Interviewer: What is the target, and where does the binder sit?

Designer: It is a phasin domain-containing protein from Chlorogloeopsis fritschii. The site is a helical surface mixing tyrosines, methionines and other nonpolar side chains with polar and charged ones. Every structure and binding outcome here is computed rather than measured.

Interviewer: The target sequence is: MHQISEENVHLTFKHALLAKKHGDFVVAIGKRLQKHENLMVQEYGYSIEQYGKLIQYYATQSLMYSKLLMQGHHVADFYTKAVESRMMAAKVHSMAVSIYSRAIEETIDRVSDRMCLS

The starting binder, a nanobody, is: QVQLVESGGGSVQAGGSLRLSCAASGQTSSINIMGWFRQAPGKEREGVAALPVAVGTAYYADSVKGRFTVSLDNAKNTVYLQMNSLKPEDTALYYCAAETSGVISRRVPRVYDYWGQGTQVTVSA

A model of the two together, with the target as the first chain:
Amino acid sequence: MHQISEENVHLTFKHALLAKKHGDFVVAIGKRLQKHENLMVQEYGYSIEQYGKLIQYYATQSLMYSKLLMQGHHVADFYTKAVESRMMAAKVHSMAVSIYSRAIEETIDRVSDRMCLS
Amino acid sequence: QVQLVESGGGSVQAGGSLRLSCAASGQTSSINIMGWFRQAPGKEREGVAALPVAVGTAYYADSVKGRFTVSLDNAKNTVYLQMNSLKPEDTALYYCAAETSGVISRRVPRVYDYWGQGTQVTVSA
Repeated sequence: MHQISEENVHLTFKHALLAKKHGDFVVAIGKRLQKHENLMVQEYGYSIEQYGKLIQYYATQSLMYSKLLMQGHHVADFYTKAVESRMMAAKVHSMAVSIYSRAIEETIDRVSDRMCLS
Repeated sequence: QVQLVESGGGSVQAGGSLRLSCAASGQTSSINIMGWFRQAPGKEREGVAALPVAVGTAYYADSVKGRFTVSLDNAKNTVYLQMNSLKPEDTALYYCAAETSGVISRRVPRVYDYWGQGTQVTVSA
């Protein structure tokens, strides 16, 4: 059983803020990729944007519960929800990074195809 | 390998409801996205809904948002498409699809690795 400590409350808040920054960045990358000429890269960008919005959602949930804990509402359920929401944000962030790697590979493969056709 | 089998299609009058099912079998742990697509005669196949199974948040085409709901029964490896307030424009062959990399796509069906055979939905005026 984890005790709710002031240090643990501050850590959940710090991690929720970081997750929110990651979500913002992922959304921006997704939007930029959707401007690419390659249709597959555009679809990867759409997916990355949607995952970025999910990261923002989970990070905002984690931040909400972390703020309640900092205001003195030391309910074990709030701590659990703050941690679980942050973990979901991290999981979705990992999915977005994997898709970004595929978007980069698609642009590299397209350059290689042009060179082969020449 | 993953196999997908749709069911629940049929004929209904406008305003009615239908519930489609898609049962997945085989290496189902490899599935990251369950999707629904549809194809009307003379039109390109279009995405209807996508469900990332790990996070549970569904994504919908604008034309069906608010009327269609996707849900997952993990115990049965079955995804459902609840279709309410059906319109004649919803008439199409509906396909279940599975994707293994987590890519949500509504415009490029080639992204999806596995496909069912489709189930017909007909909505009369």

Numbering runs sequentially along each chain, with no antibody scheme. How do the two meet?

Designer: The binder's CDR3 loop runs across target residues including M40, E43, S47, Y51 and I99, while CDR2 rests against the target's Q50, Y51 and L54. Each variant is compared with the baseline, the best design so far.

Interviewer: Imagine S101→G in CDR3, where serine hydrogen-bonds to target R102. How does affinity compare?

Designer: Predicted affinity is roughly unchanged, so the baseline stays. Glycine only grazes target I99 and R102, suggesting that the serine's hydrogen bond contributes little.

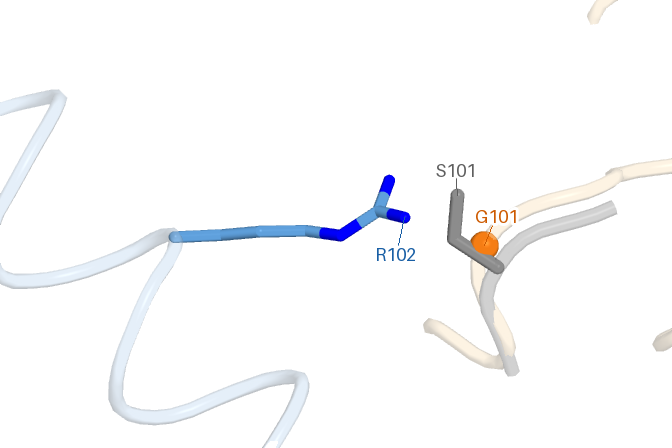
S101→G near target R102, with the old side chain gray, the new one orange and target residues blue. Only one of the repeated predictions is pictured each time, with dashes for its possible hydrogen bonds; the discussion ignores those that don't recur across predictions.

Interviewer: Binder R106 lies against target Y46 and hydrogen-bonds to it. What is expected of R106→P?

Designer: Binding is predicted to be impaired, and the change is dropped. There is no reliable pose to inspect, but proline restricts the backbone and may distort CDR3.

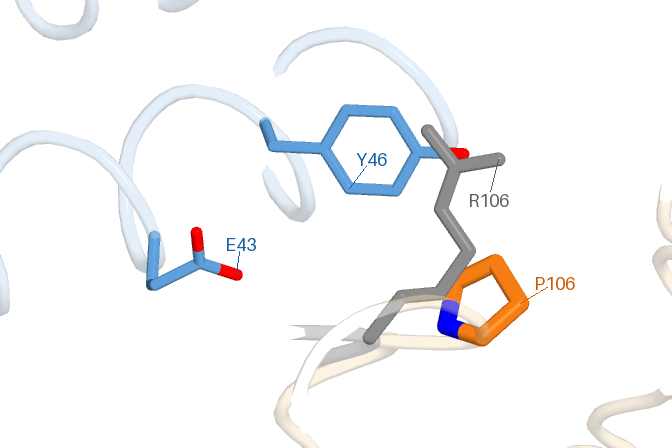
R106→P beside target E43 and Y46.

Interviewer: The backbone of binder G102 hydrogen-bonds to target Y51. Is binding gained or reduced with G102→S?

Designer: Greatly reduced in the prediction, so the baseline stands. The variant's placement is uncertain. A small polar hydroxyl may be poorly suited to the largely nonpolar surface nearby.

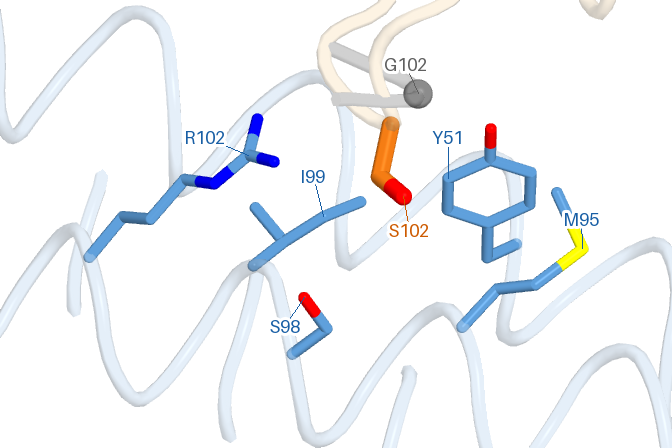
G102→S among target Y51, M95, S98, I99 and R102.

Interviewer: Binder V103 nestles against target Y44 and I99. Does V103→Q help or hurt?

Designer: It hurts predicted binding, and valine stays. No dependable pose emerges, though a longer, polar glutamine plausibly fits that hydrophobic patch less well.

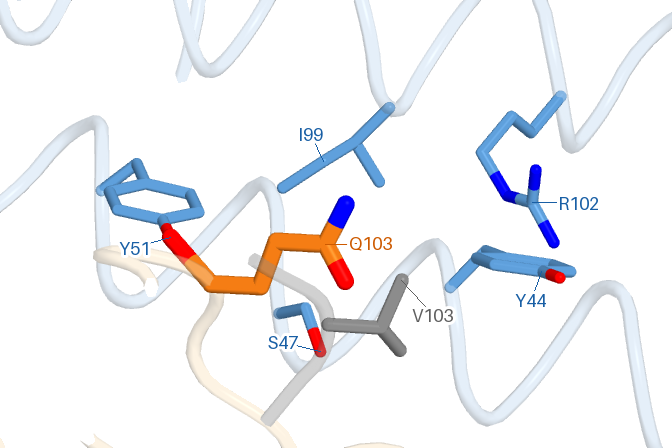
V103→Q with target Y44, S47, Y51, I99 and R102.

Interviewer: Suppose the only change is G102→Y, replacing the glycine whose backbone bonds to target Y51. What happens to affinity?

Designer: Predicted affinity is much higher, and this becomes the baseline. Tyrosine keeps the backbone bond and lies against target Y51, M95 and I99. Elsewhere, binder R106 gains a salt bridge to target E43, and binder S101 loses its hydrogen bond to target R102. The ring probably covers nonpolar surface that neither glycine nor serine can.

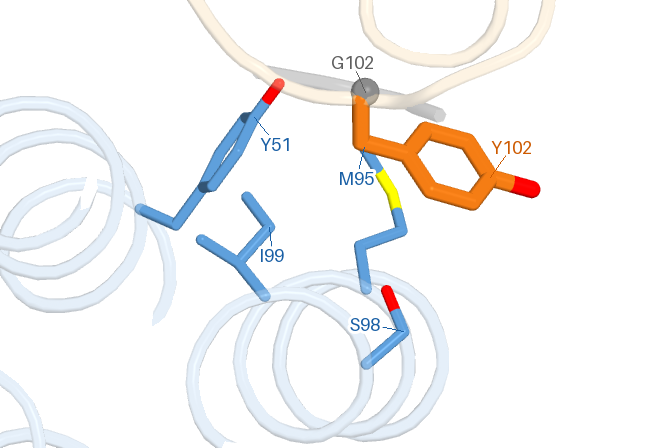
G102→Y among target Y51, M95, S98 and I99.

Interviewer: P52 in CDR2 contacts target Y51. Binder R106 now touches target Y46 and holds target E43 by a salt bridge and a backbone hydrogen bond. What is the outlook for P52→Y + R106→V?

Designer: Binding is expected to be badly impaired, so neither is kept. The pose is unresolved. Tyrosine might crowd CDR2, or branched valine might strain CDR3, but their effects cannot be separated.

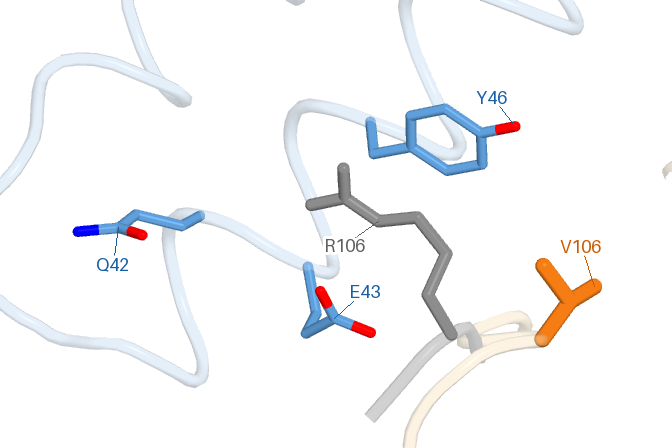
R106→V, laid onto the earlier design's pose, near target Q42, E43 and Y46.

Interviewer: With that arginine still engaging target E43 and Y46, does R106→L gain or lose binding?

Designer: It gains predicted binding and joins the baseline. Yet leucine makes no lasting target contact, and binder R107 loses a backbone hydrogen bond to target E43. The contacts don't explain the gain. It does suggest that proline's trouble involves more than losing arginine.

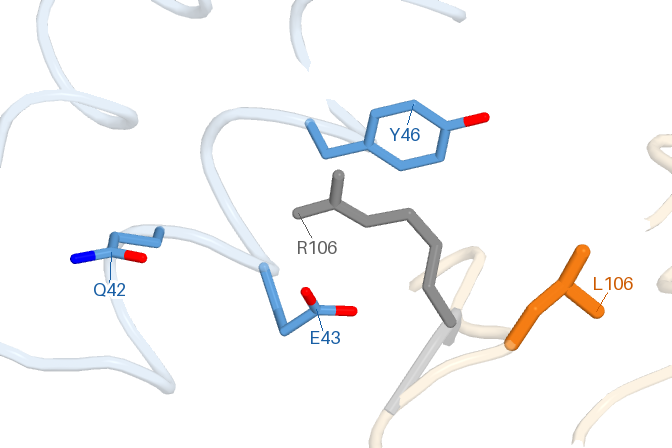
R106→L near target Q42, E43 and Y46.

Interviewer: T28 in CDR1 has no consistent contact with the target. Is T28→I a help or a hindrance?

Designer: Neither, by the prediction, so threonine remains. Isoleucine doesn't engage the target either, presumably because the position is too far away.

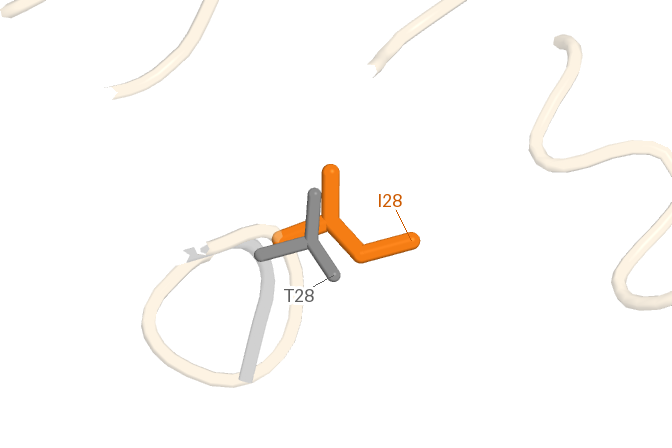
T28→I, with no target residue close enough to draw.

Interviewer: I33, also in CDR1, just brushes target Y51. How would affinity compare with I33→W?

Designer: Modelled affinity is far lower, and the baseline holds. The variant cannot be placed with confidence. Tryptophan's bulk may disturb the neighbouring binding loops.

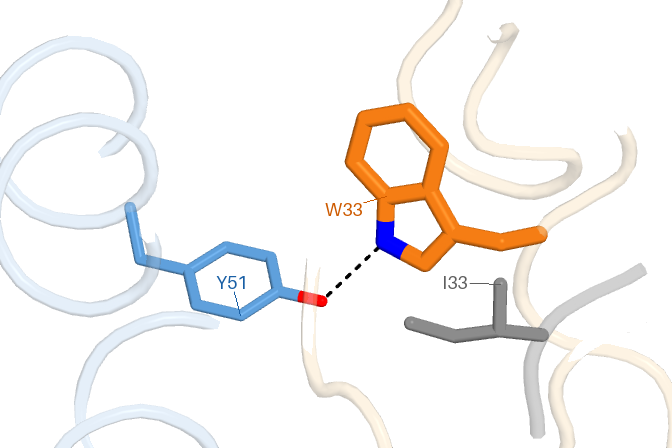
I33→W beside target Y51.

Interviewer: Binder S105 hydrogen-bonds to target E43, and binder R107 lies against that glutamate in a salt bridge. What should we expect from S105→G + R107→Y?

Designer: Severely impaired binding is predicted, and both are discarded. No trustworthy pose is available. Removing both the hydroxyl and the positive charge probably leaves the glutamate poorly partnered, although either change could dominate.

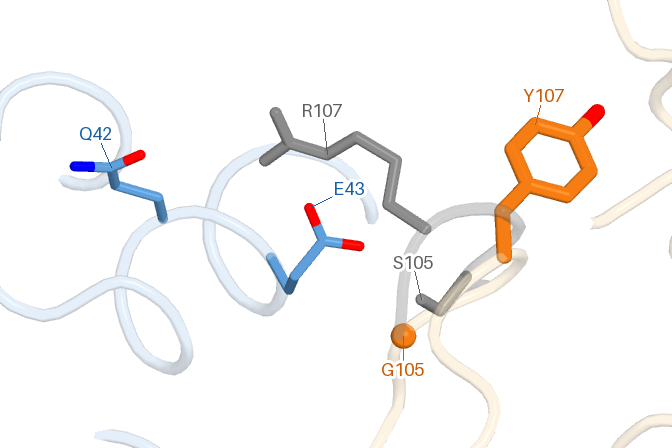
S105→G + R107→Y, laid onto the earlier design's pose, near target Q42 and E43.

Interviewer: Binder I33 skims target Y51, and V55 in CDR2 rests on target L54. Does binding rise or fall with I33→T + V55→I?

Designer: Predicted binding falls, so the baseline is unchanged. Threonine has no persistent target contact, while the new isoleucine meets target M95. Binder A54 gains a backbone hydrogen bond to target K91, and binder I104 loses contact with target Q50. The loops may settle less favorably, but neither change can be singled out.

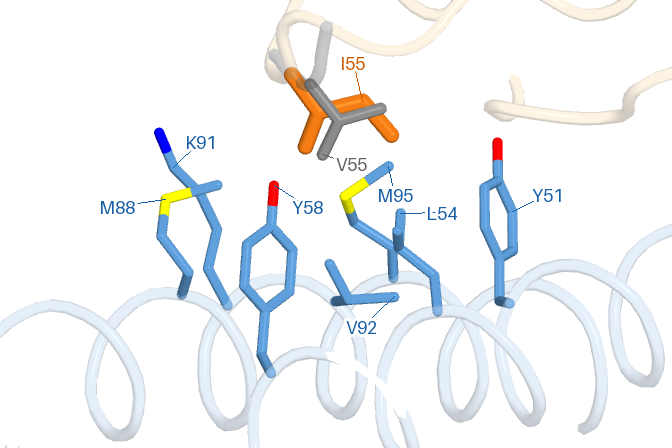
V55→I among target residues including L54, Y58, K91 and M95.

Interviewer: Binder S101 now leans on target R102, and binder R107 still pairs with target E43. Does S101→V + R107→P hurt or help?

Designer: It hurts predicted binding greatly, and neither carries forward. The pose is uncertain. Proline removes the charge and constrains the loop, which is a plausible cause, but valine may contribute too.

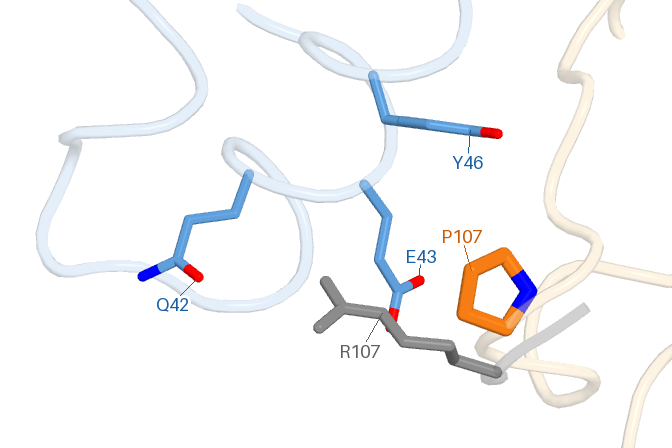
R107→P near target Q42, E43 and Y46.

Interviewer: Picture E99→S + S101→T in CDR3. The glutamate has no stable target contact, and the serine touches target R102. Where does affinity land?

Designer: Higher, as predicted, making this the baseline. Binder S99 stays out of steady contact and T101 rests against target R102. Binder V55 loses its packing against target L54, as does binder I104 against target Q50. These contacts don't account for the improvement. The pair might favor a useful loop shape, but neither earns individual credit.

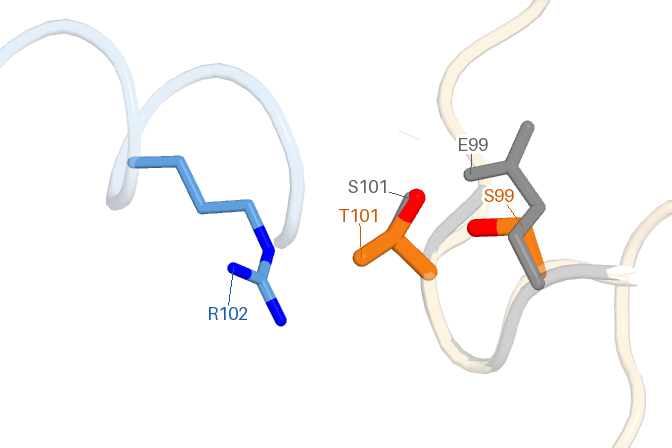
E99→S + S101→T near target R102.

Interviewer: Binder Y102 covers target Y51, M95 and I99, with backbone hydrogen bonds to target S47 and Y51. What is the forecast for Y102→G?

Designer: Binding is expected to be impaired, so tyrosine stays. Glycine retains those backbone bonds, and binder I104 gains packing against target S47, but the ring's contacts vanish. That supports the idea that the side chain itself matters.

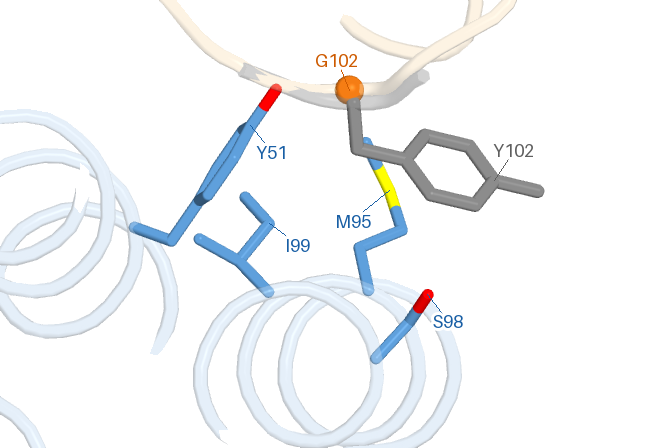
Y102→G among target Y51, M95, S98 and I99.

Interviewer: In CDR2, V55 now only grazes target L54, Y58, M88 and V92, while binder Y59 sits against target Q50. Is binding gained or reduced with V55→A + Y59→T?

Designer: Computed binding is reduced, and both are left behind. Alanine lightly touches target Y51, L54 and Y58, and threonine contacts and hydrogen-bonds to target Y46. Binder I104 gains packing against target S47, but binder T57 loses it against target L54. The smaller side chains may together give up more than the new bond supplies.

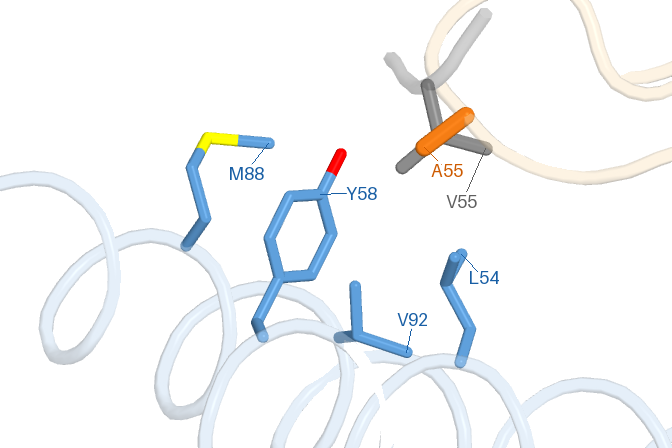
V55→A near target L54, Y58, M88 and V92.

Interviewer: Which design is best overall?

Designer: The one carrying E99→S + S101→T + G102→Y + R106→L. It is predicted to bind far better than the start, with a confidently modelled interface.

Its sequence is: QVQLVESGGGSVQAGGSLRLSCAASGQTSSINIMGWFRQAPGKEREGVAALPVAVGTAYYADSVKGRFTVSLDNAKNTVYLQMNSLKPEDTALYYCAASTTYVISLRVPRVYDYWGQGTQVTVSA

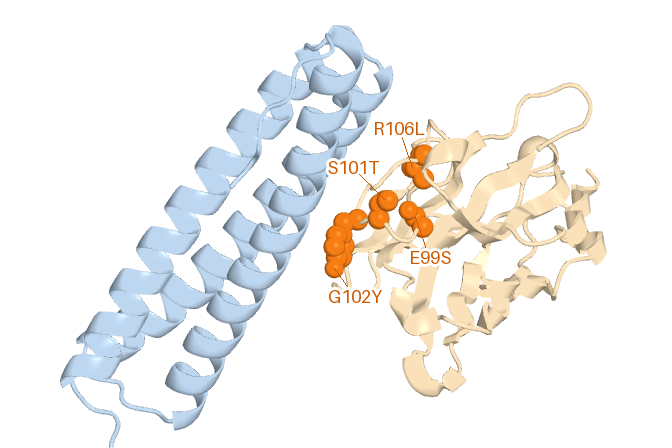
The whole final complex, with the target pale blue, the binder pale orange and side chains that differ from the start as orange spheres.

Interviewer: So what does this target want from a binder?

Designer: The predictions most clearly favor tyrosine at binder position 102, with its ring against target Y51, M95 and I99 and its backbone bonded to target S47 and Y51. Beside it, they prefer nonpolar valine to glutamine at 103, facing target Y44 and I99. They also favor keeping a hydroxyl at 105 and a positive charge at 107 for target E43, though that evidence comes from paired changes. Leucine is preferred at 106, and serine at 99 with threonine at 101 as a pair.

The modelled interface also uses binder P52 and I104 on target Y51, binder T57 and Y59 on target L54 and Q50, and binder V108 and R110 on target M40, though none is varied alone. In the binder, the predictions argue against serine or glycine at 102, proline at 106, tryptophan at 33, shrinking 55 and 59 together, and stripping away the partners of target E43.